Shaping an antibody against a zinc ribbon protein

The target, a zinc ribbon domain-containing protein from Chloroflexota: MMHIRCQRCGWSFTLSQEAVAAALEEVEAQKARHYSLECPHCRKVIKVPVQELRRHRPLSPQPESPPETQDSQE

The starting antibody Fv: VH: EVQLVESGGGLVQPGGSLRLSCAASGYTFTDYNINWVRQAPGKGLEWVGRIFPDDGETQYSGKFKGRFTISADTSKNTAYLQMNSLRAEDTAVYYCARMDFLFDYYDYVWGQGTLVTVSS VL: DIQMTQSPSSLSASVGDRVTITCRSSQSLLNSEDDNELEWYQQKPGKAPKLLIYKASTLESGVPSRFSGSGSGTDFTLTISSLQPEDFATYYCFQDLSLPYTFGQGTKVEIK

A model of the two together, with the target as the first chain:
């Protein structure tokens, strides 16, 4: 989960693991640097840097051992 | 490395004006707020106000309304504190700082401060 | 405005002592998720404040575990379990629940 506090009004809310994963997929598909959302209280646009979404990305279950080398993209 | 460096402090007479600068480096300037905090000699810390460099929105402690103005120049990665009609009680070290809870962590970066002395 | 009152204003202590500092706010510091918007800072002469604890009880990275925070609502405590020579400083509580943000008046911890 990712806890967010609006820098304008101080309203605090939480993004679920599903919401973080969905946001990360969206910004990576668009090659954006930020995911934008509105504060639910004052509607200020909050720009979440992609690196913060990556820090909160849900981990996949690990198999016993991978059968193949996974490609990593840079 | 994220750094904030204050400058522009010095000696000024009562009724005078002074502009402080807060030079930011090591991060995307428009992504984070800049706060000003001051400390009179031998006294406690006092929040002055802040700016959102992204859209220029400012907020102030009511003690300083009308005398102090916070601004930013995003082309120079610098925030400013313009102080007018200075009084002896404005003598203080002035800090700029990032000091906000963000994305599951408390953002914490302070400059070393700049001294403003208001004296005849 | 939320007023922040620290107690004591100063204290004298020896290395190894347990030190307790209290902070009382004039209003509850609970936010919309029932977390306390209360920080503890340490300041040494001629230096900028250093963050020790945020949200009342969460220890900042790199801060020694002898520091701890507790309390909720209006009453908060900073505890140093075994005072070290580098802990002689002034300590401030700070609220960032509502504008204007406000500090306590500070507690100076001195060598006995």
């Amino acid at each position: 989960m990712m806890h967010i506090r609006c820098q304008r009004c101080g309203w605090s809310f939480t993004l679920s693991q599903e919401a973080v994963a969905a946001a990360l997929e969206e910004v990576e598909a668009q090659k954006a640097r930020h995911y934008s959302l509105e504060c639910p209280h004052c509607r200020k646009v909050i720009k979440v840097p992609v690196q913060e979404l990556r820090r909160h990305r849900p981990l996949s279950p690990q198999p016993e051992s991978p059968p193949e080398t996974q490609d990593s993209q840079e | 490395e994220v750094q904030l460096v204050e400058s522009g402090g010095g000696l000024v007479q009562p009724g005078g004006s002074l502009r402080l600068s807060c030079a930011a480096s090591g991060y995307t300037f428009t992504d984070y707020n800049i706060n000003w905090v001051r400390q009179a000699p031998g006294k406690g810390l006092e929040w002055v106000g802040r700016i959102f460099p992204d859209d220029g929105e400012t907020q102030y402690s009511g003690k300083f309304k009308g005398r102090f103005t916070i601004s930013a120049d995003t082309s120079k990665n610098t925030a400013y504190l313009q102080m007018n009609s200075l009084r002896a009680e404005d003598t203080a070290v002035y800090y700029c700082a990032r000091m906000d809870f963000l994305f599951d962590y408390y953002d914490y970066v302070w400059g070393q401060g700049t001294l403003v002395t208001v004296s005849s | 405005d939320i007023q922040m009152t620290q107690s004591p204003s100063s204290l004298s202590a020896s290395v190894g002592d347990r030190v307790t500092i209290t902070c009382r706010s004039s209003q509850s510091l609970l936010n919309s998720e029932d977390d306390n918007e209360l920080e503890w800072y340490q300041q040494k002469p001629g230096k900028a404040p250093k963050l020790l604890i945020y949200k009342a009880s969460t220890l900042e990275s790199g801060v020694p575990s002898r520091f701890s925070g507790s309390g909720s609502g209006t009453d908060f405590t900073l505890t140093i379990s075994s005072l070290q020579p580098e802990d002689f400083a002034t300590y401030y509580c700070f609220q960032d629940l509502s504008l204007p943000y406000t500090f306590g008046q500070g507690t100076k911890v001195e060598i006995k």

The site spans the target's strands from Met2 to Phe13 and Lys44 to Pro49, their connecting loops, His34 and helical Glu52. Binder residues are marked heavy or light and numbered sequentially along each chain; unmarked residues are the target's. All structures and binding outcomes here are computed, not measured. Each candidate is built on, and compared with, the best design so far.

Problem: If heavy F101S+F103L were made, would predicted binding suffer?

Solution: Yes, severely. In CDR-H3, heavy Phe101 rests against His3 and Arg5, and heavy Phe103 against Met2, Ile4, Val48, Pro49 and Glu52. Losing both rings may remove too much packing surface, but the candidate cannot be placed reliably, so its contacts are unknown.

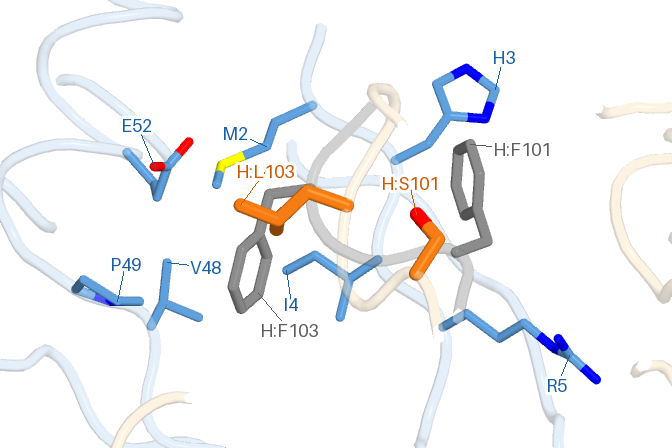
Heavy F101S+F103L near target His3, Arg5 and Pro49, with old side chains gray, new ones orange and target residues blue. Only one of the repeated predictions is pictured each time, with dashes for its possible hydrogen bonds; the discussion ignores those that don't recur across predictions.

Problem: Is predicted binding impaired by heavy F103L + light D96T?

Solution: Not at all; it is enhanced, and both replacements carry forward. Heavy Leu103 retains only Met2 and Glu52. Light Thr96, in CDR-L3, trades a salt bridge to Arg5 for a hydrogen bond and keeps its backbone bond. New salt bridges from heavy Asp31 to Lys47 and heavy Asp54 to Lys44 may help, but neither replacement can be credited alone.

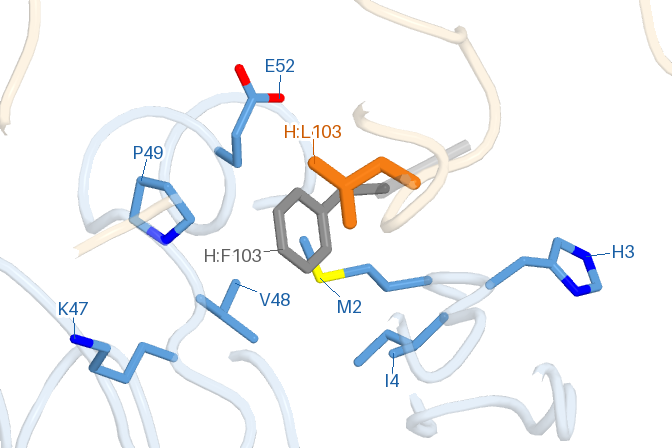
Heavy F103L near target Met2, Pro49 and Glu52.

Problem: True or false: light S32N is predicted to outperform the best design so far.

Solution: True, and it is kept. Like the serine, light Asn32 in CDR-L1 touches Trp11 and hydrogen-bonds to the Ser12 backbone, but it also packs against Ser12. The slightly longer polar side chain probably fits this strand more closely.

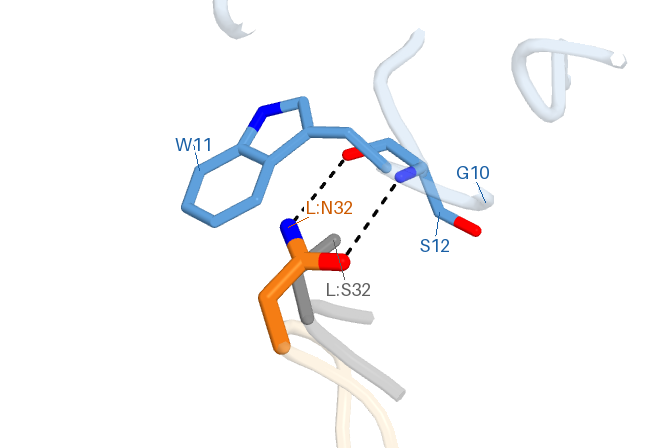
Light S32N beside target Trp11 and Ser12.

Problem: Following heavy M99F, how does predicted binding compare?

Solution: It is comparable, so the methionine stays. Heavy Met99 only grazes Gln7. The phenylalanine bonds to Gln7 through its backbone, while heavy Asp100 loses its own bond there. The ring apparently adds no useful packing.

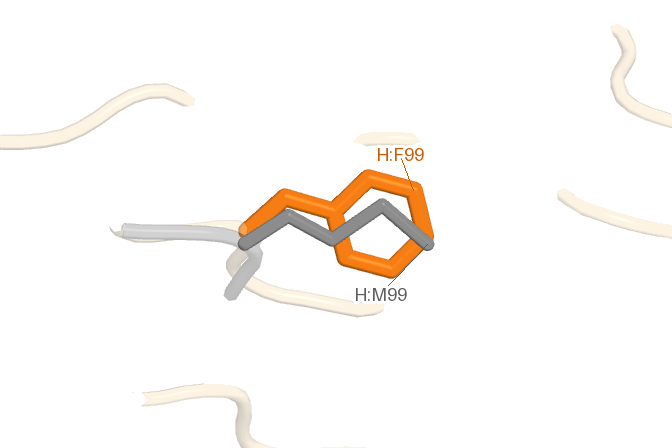
Heavy M99F, with no target residue near enough to be drawn.

Problem: Is heavy L103F+D104L predicted to bind worse than the best design so far?

Solution: Yes, and it is set aside. Heavy Phe103 regains Val48 and Pro49, and heavy Leu104 leans on His3, which the aspartate scarcely reached. However, heavy Asp54 loses its Lys47 salt bridge and heavy Phe101 its backbone bond to Gln7. Added bulk may displace polar contacts elsewhere.

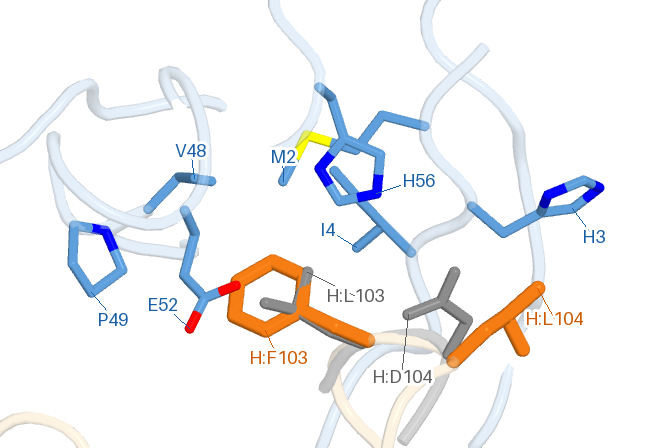
Heavy L103F+D104L near target His3, Val48 and Pro49.

Problem: Is the predicted effect of light N32L+E37Q on affinity positive, negative or null?

Solution: Strongly negative, so both are dropped. Light Leu32 still touches Trp11 but has no polar group for the Ser12 backbone. Light Gln37 reduces the Arg5 salt bridge to a neutral hydrogen bond. Either loss could be responsible.

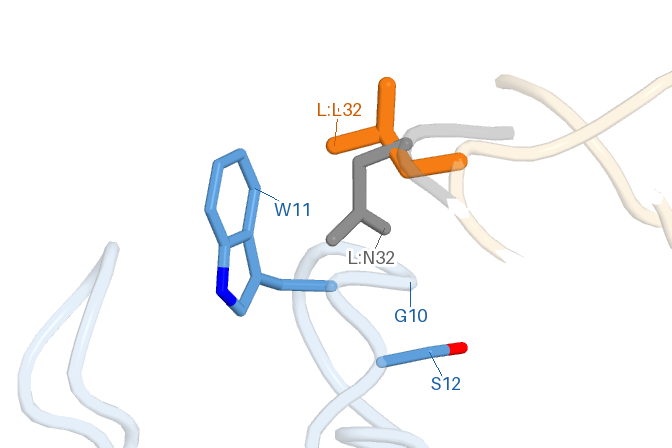
Light N32L beside target Trp11 and Ser12.

Problem: If heavy T30D + light N31K were made, would modelled binding suffer?

Solution: Yes, greatly, and neither is kept. Heavy Thr30's backbone bond to Lys47 disappears, with no lasting contact in its place. Light Lys31 reaches the Cys9 backbone, abandoning the asparagine's bond to Ser12, and light Asn32 loses its Ser12 bond too. The long lysine may unsettle CDR-L1.

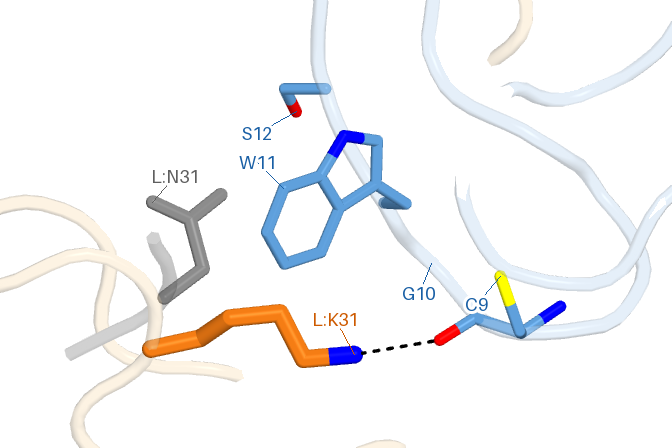
Light N31K near target Cys9 and Ser12.

Problem: Is predicted binding impaired by heavy R50T+D55I?

Solution: Yes, so the pair is discarded. In CDR-H2, heavy Arg50 hydrogen-bonds to the backbone of Gln7 and Arg8, which threonine seems too short to reach. Heavy Ile55 cannot replace the aspartate's salt bridge and merely brushes Lys44.

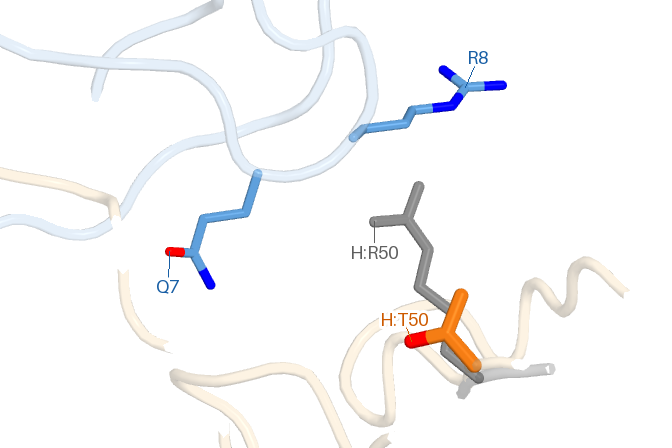
Heavy R50T near target Gln7 and Arg8.

Problem: True or false: heavy L103N is expected to outperform the best design so far.

Solution: False; it falls far short, and the leucine stays. Heavy Asn103 keeps Met2 and adds hydrogen bonds to His3, Glu52 and His56, yet heavy Phe101 and heavy Leu102 lose their backbone bonds to Gln7. The new bonds may pull the loop aside, or fail to repay the cost of stripping water from an amide.

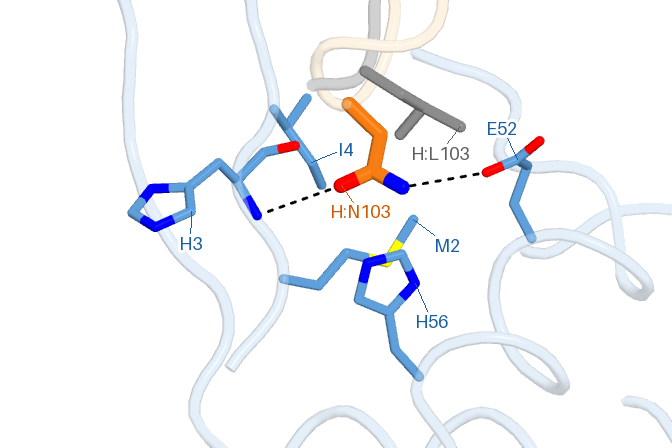
Heavy L103N among target Met2, His3, Glu52 and His56.

Problem: Following heavy T28Y+F52H, how does modelled binding compare?

Solution: It is worse, and neither carries forward. Heavy Tyr28 still lies against Arg33 but lacks the threonine's hydrogen bond. Heavy Phe52 covers Gln7, Arg8 and Lys44, whereas the smaller, more polar histidine meets only Gln7. These long side chains plausibly suit a broad nonpolar ring.

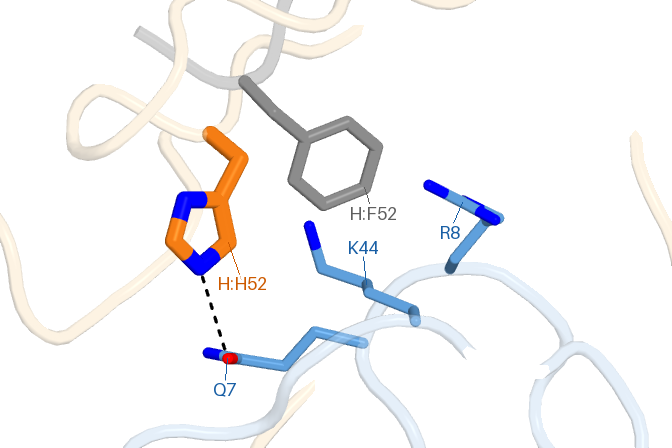
Heavy F52H near target Gln7, Arg8 and Lys44.

Problem: Is light N32Y+E33D predicted to be the worse binder?

Solution: Yes, by a wide margin, so it is dropped. Light Tyr32 holds no stable contact where asparagine engaged Trp11 and Ser12. Light Asp33, shorter than glutamate, hydrogen-bonds to Ser12 instead of His3. Together they appear to loosen CDR-L1's hold.

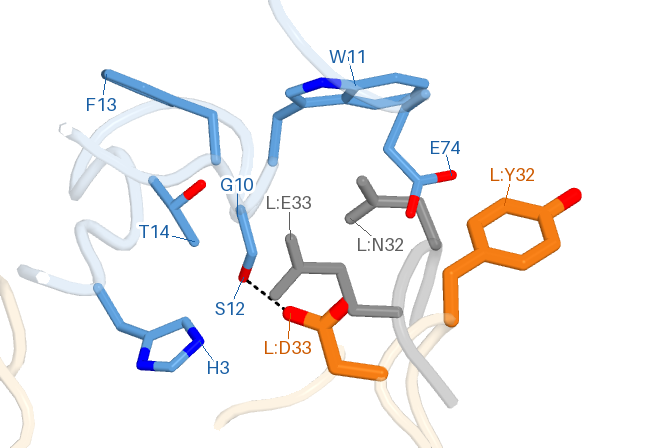
Light N32Y+E33D near target His3, Trp11 and Ser12.

Problem: Is the predicted effect of heavy D54Y on affinity positive, negative or null?

Solution: Strongly negative, and the aspartate remains. Heavy Asp54 forms salt bridges with both Lys44 and Lys47; tyrosine gives these up to lie against His34 and Lys47. Packing seems a poor substitute for negative charge between two lysines.

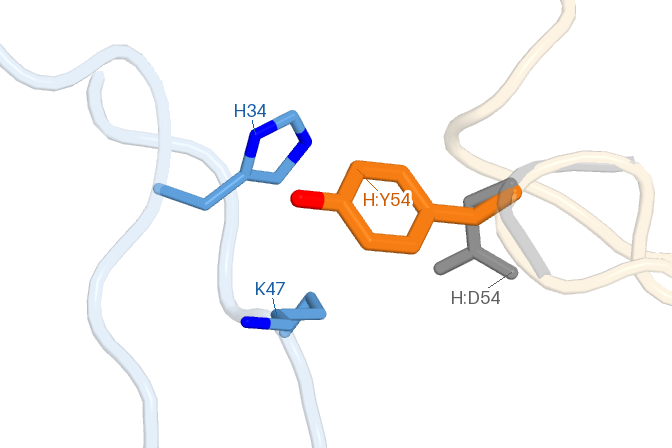
Heavy D54Y near target His34 and Lys47, with the old binder overlaid on the new pose.

Problem: If light N32Y were made alone, would predicted binding suffer?

Solution: Yes, badly, so the asparagine stays. Light Tyr32 retains Trp11 packing and the Ser12 backbone bond, and even adds a hydrogen bond to Trp11. Only the packing against Ser12 goes. The contacts hardly explain so large a drop; the ring may be too bulky.

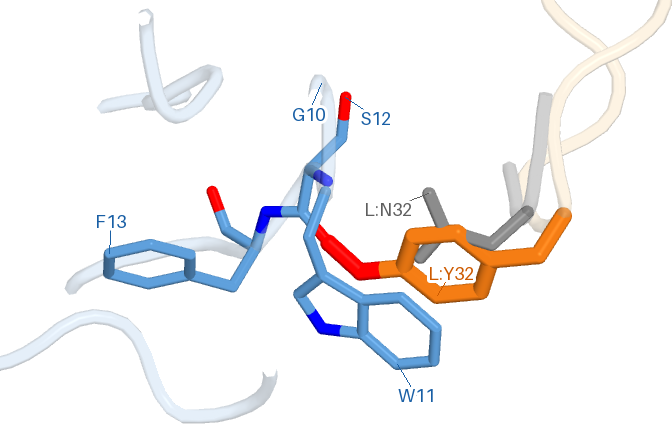
Light N32Y beside target Trp11 and Ser12.

Problem: Is modelled binding impaired by heavy D31L+N33V?

Solution: No, it is enhanced, and both are adopted. In CDR-H1, heavy Leu31 gives up the aspartate's Arg33 salt bridge and His34 hydrogen bond but nestles against His34, Lys47 and Pro49. Heavy Val33 presses on Gln7, which asparagine hardly met. Nonpolar packing probably outweighs the lost bonds, though each replacement's share is unknown.

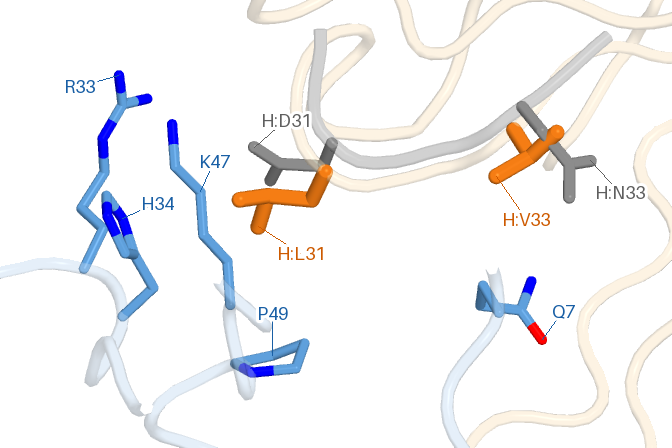
Heavy D31L+N33V near target Gln7, His34, Lys47 and Pro49.

Problem: True or false: heavy D104H + light E33N is predicted to outperform the best design so far.

Solution: False; they roughly tie, and nothing changes. Both acids hydrogen-bond to His3, and both replacements lose that bond, though light Asn33 still touches Ser12. The His3 bonds may be dispensable, or offset by a new one from heavy Tyr106 to Arg5.

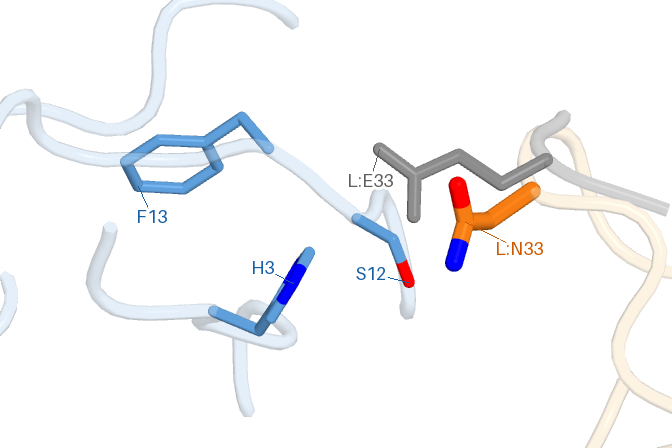
Light E33N near target His3 and Ser12.

Problem: Following heavy V33N + light N32S, how does predicted binding compare?

Solution: It is far worse, and both reversions are rejected. Heavy Asn33 slips away from Gln7, while light Ser32 keeps its hydrogen bond but stops packing against Ser12. This fits the earlier gain from light Asn32 without isolating the worth of heavy Val33.

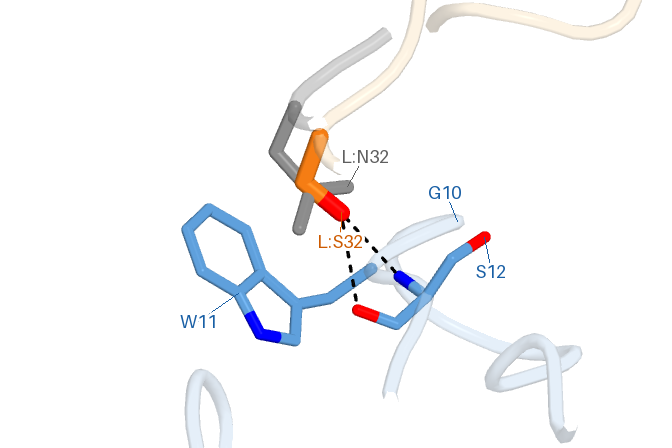
Light N32S beside target Trp11 and Ser12.

Problem: Is heavy L31I predicted to bind worse than the best design so far?

Solution: No, it is about equivalent, and the leucine stays. Isoleucine meets the same His34, Lys47 and Pro49, suggesting that this patch accepts either branching pattern.

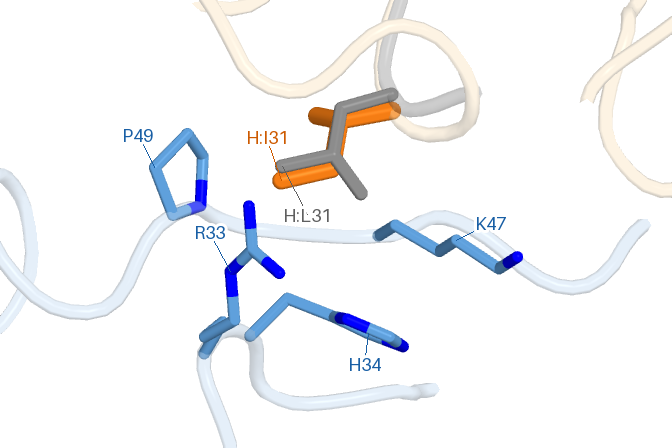
Heavy L31I near target His34, Lys47 and Pro49.

The best design overall carries heavy D31L+N33V+F103L and light S32N+D96T. It is predicted to bind far better than the start, with a confidently modelled interface.

Its sequence: VH: EVQLVESGGGLVQPGGSLRLSCAASGYTFTLYVINWVRQAPGKGLEWVGRIFPDDGETQYSGKFKGRFTISADTSKNTAYLQMNSLRAEDTAVYYCARMDFLLDYYDYVWGQGTLVTVSS VL: DIQMTQSPSSLSASVGDRVTITCRSSQSLLNNEDDNELEWYQQKPGKAPKLLIYKASTLESGVPSRFSGSGSGTDFTLTISSLQPEDFATYYCFQTLSLPYTFGQGTKVEIK

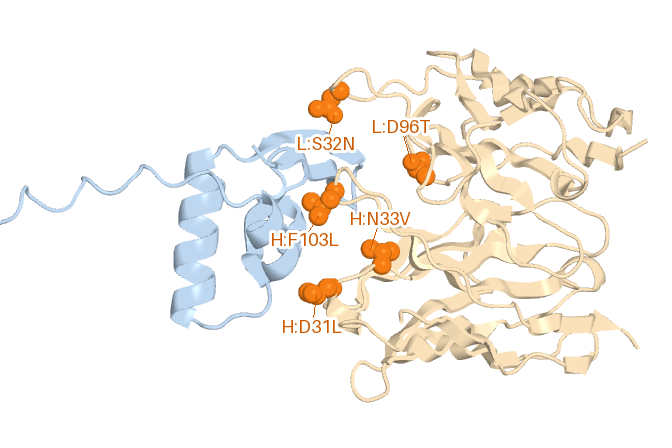
The final complex, target pale blue and binder pale orange, with side chains changed from the start as orange spheres.

What does this target want? The predictions favor moderately sized nonpolar side chains at heavy 31 against His34, Lys47 and Pro49, and at heavy 103 against Met2 and Glu52. They favor a negative charge at heavy 54 facing the lysines, and asparagine at light 32 against Trp11 and Ser12.

With less certainty, since these changed only in pairs, they favor heavy Val33, Arg50, Phe52 and Phe101 around Gln7, heavy Asp55 at Lys44, light Asn31 at Ser12, and light Glu37 and Thr96 at Arg5. They disfavor tyrosine at heavy 54 or light 32 and asparagine at heavy 103, where new contacts accompany much weaker predicted binding.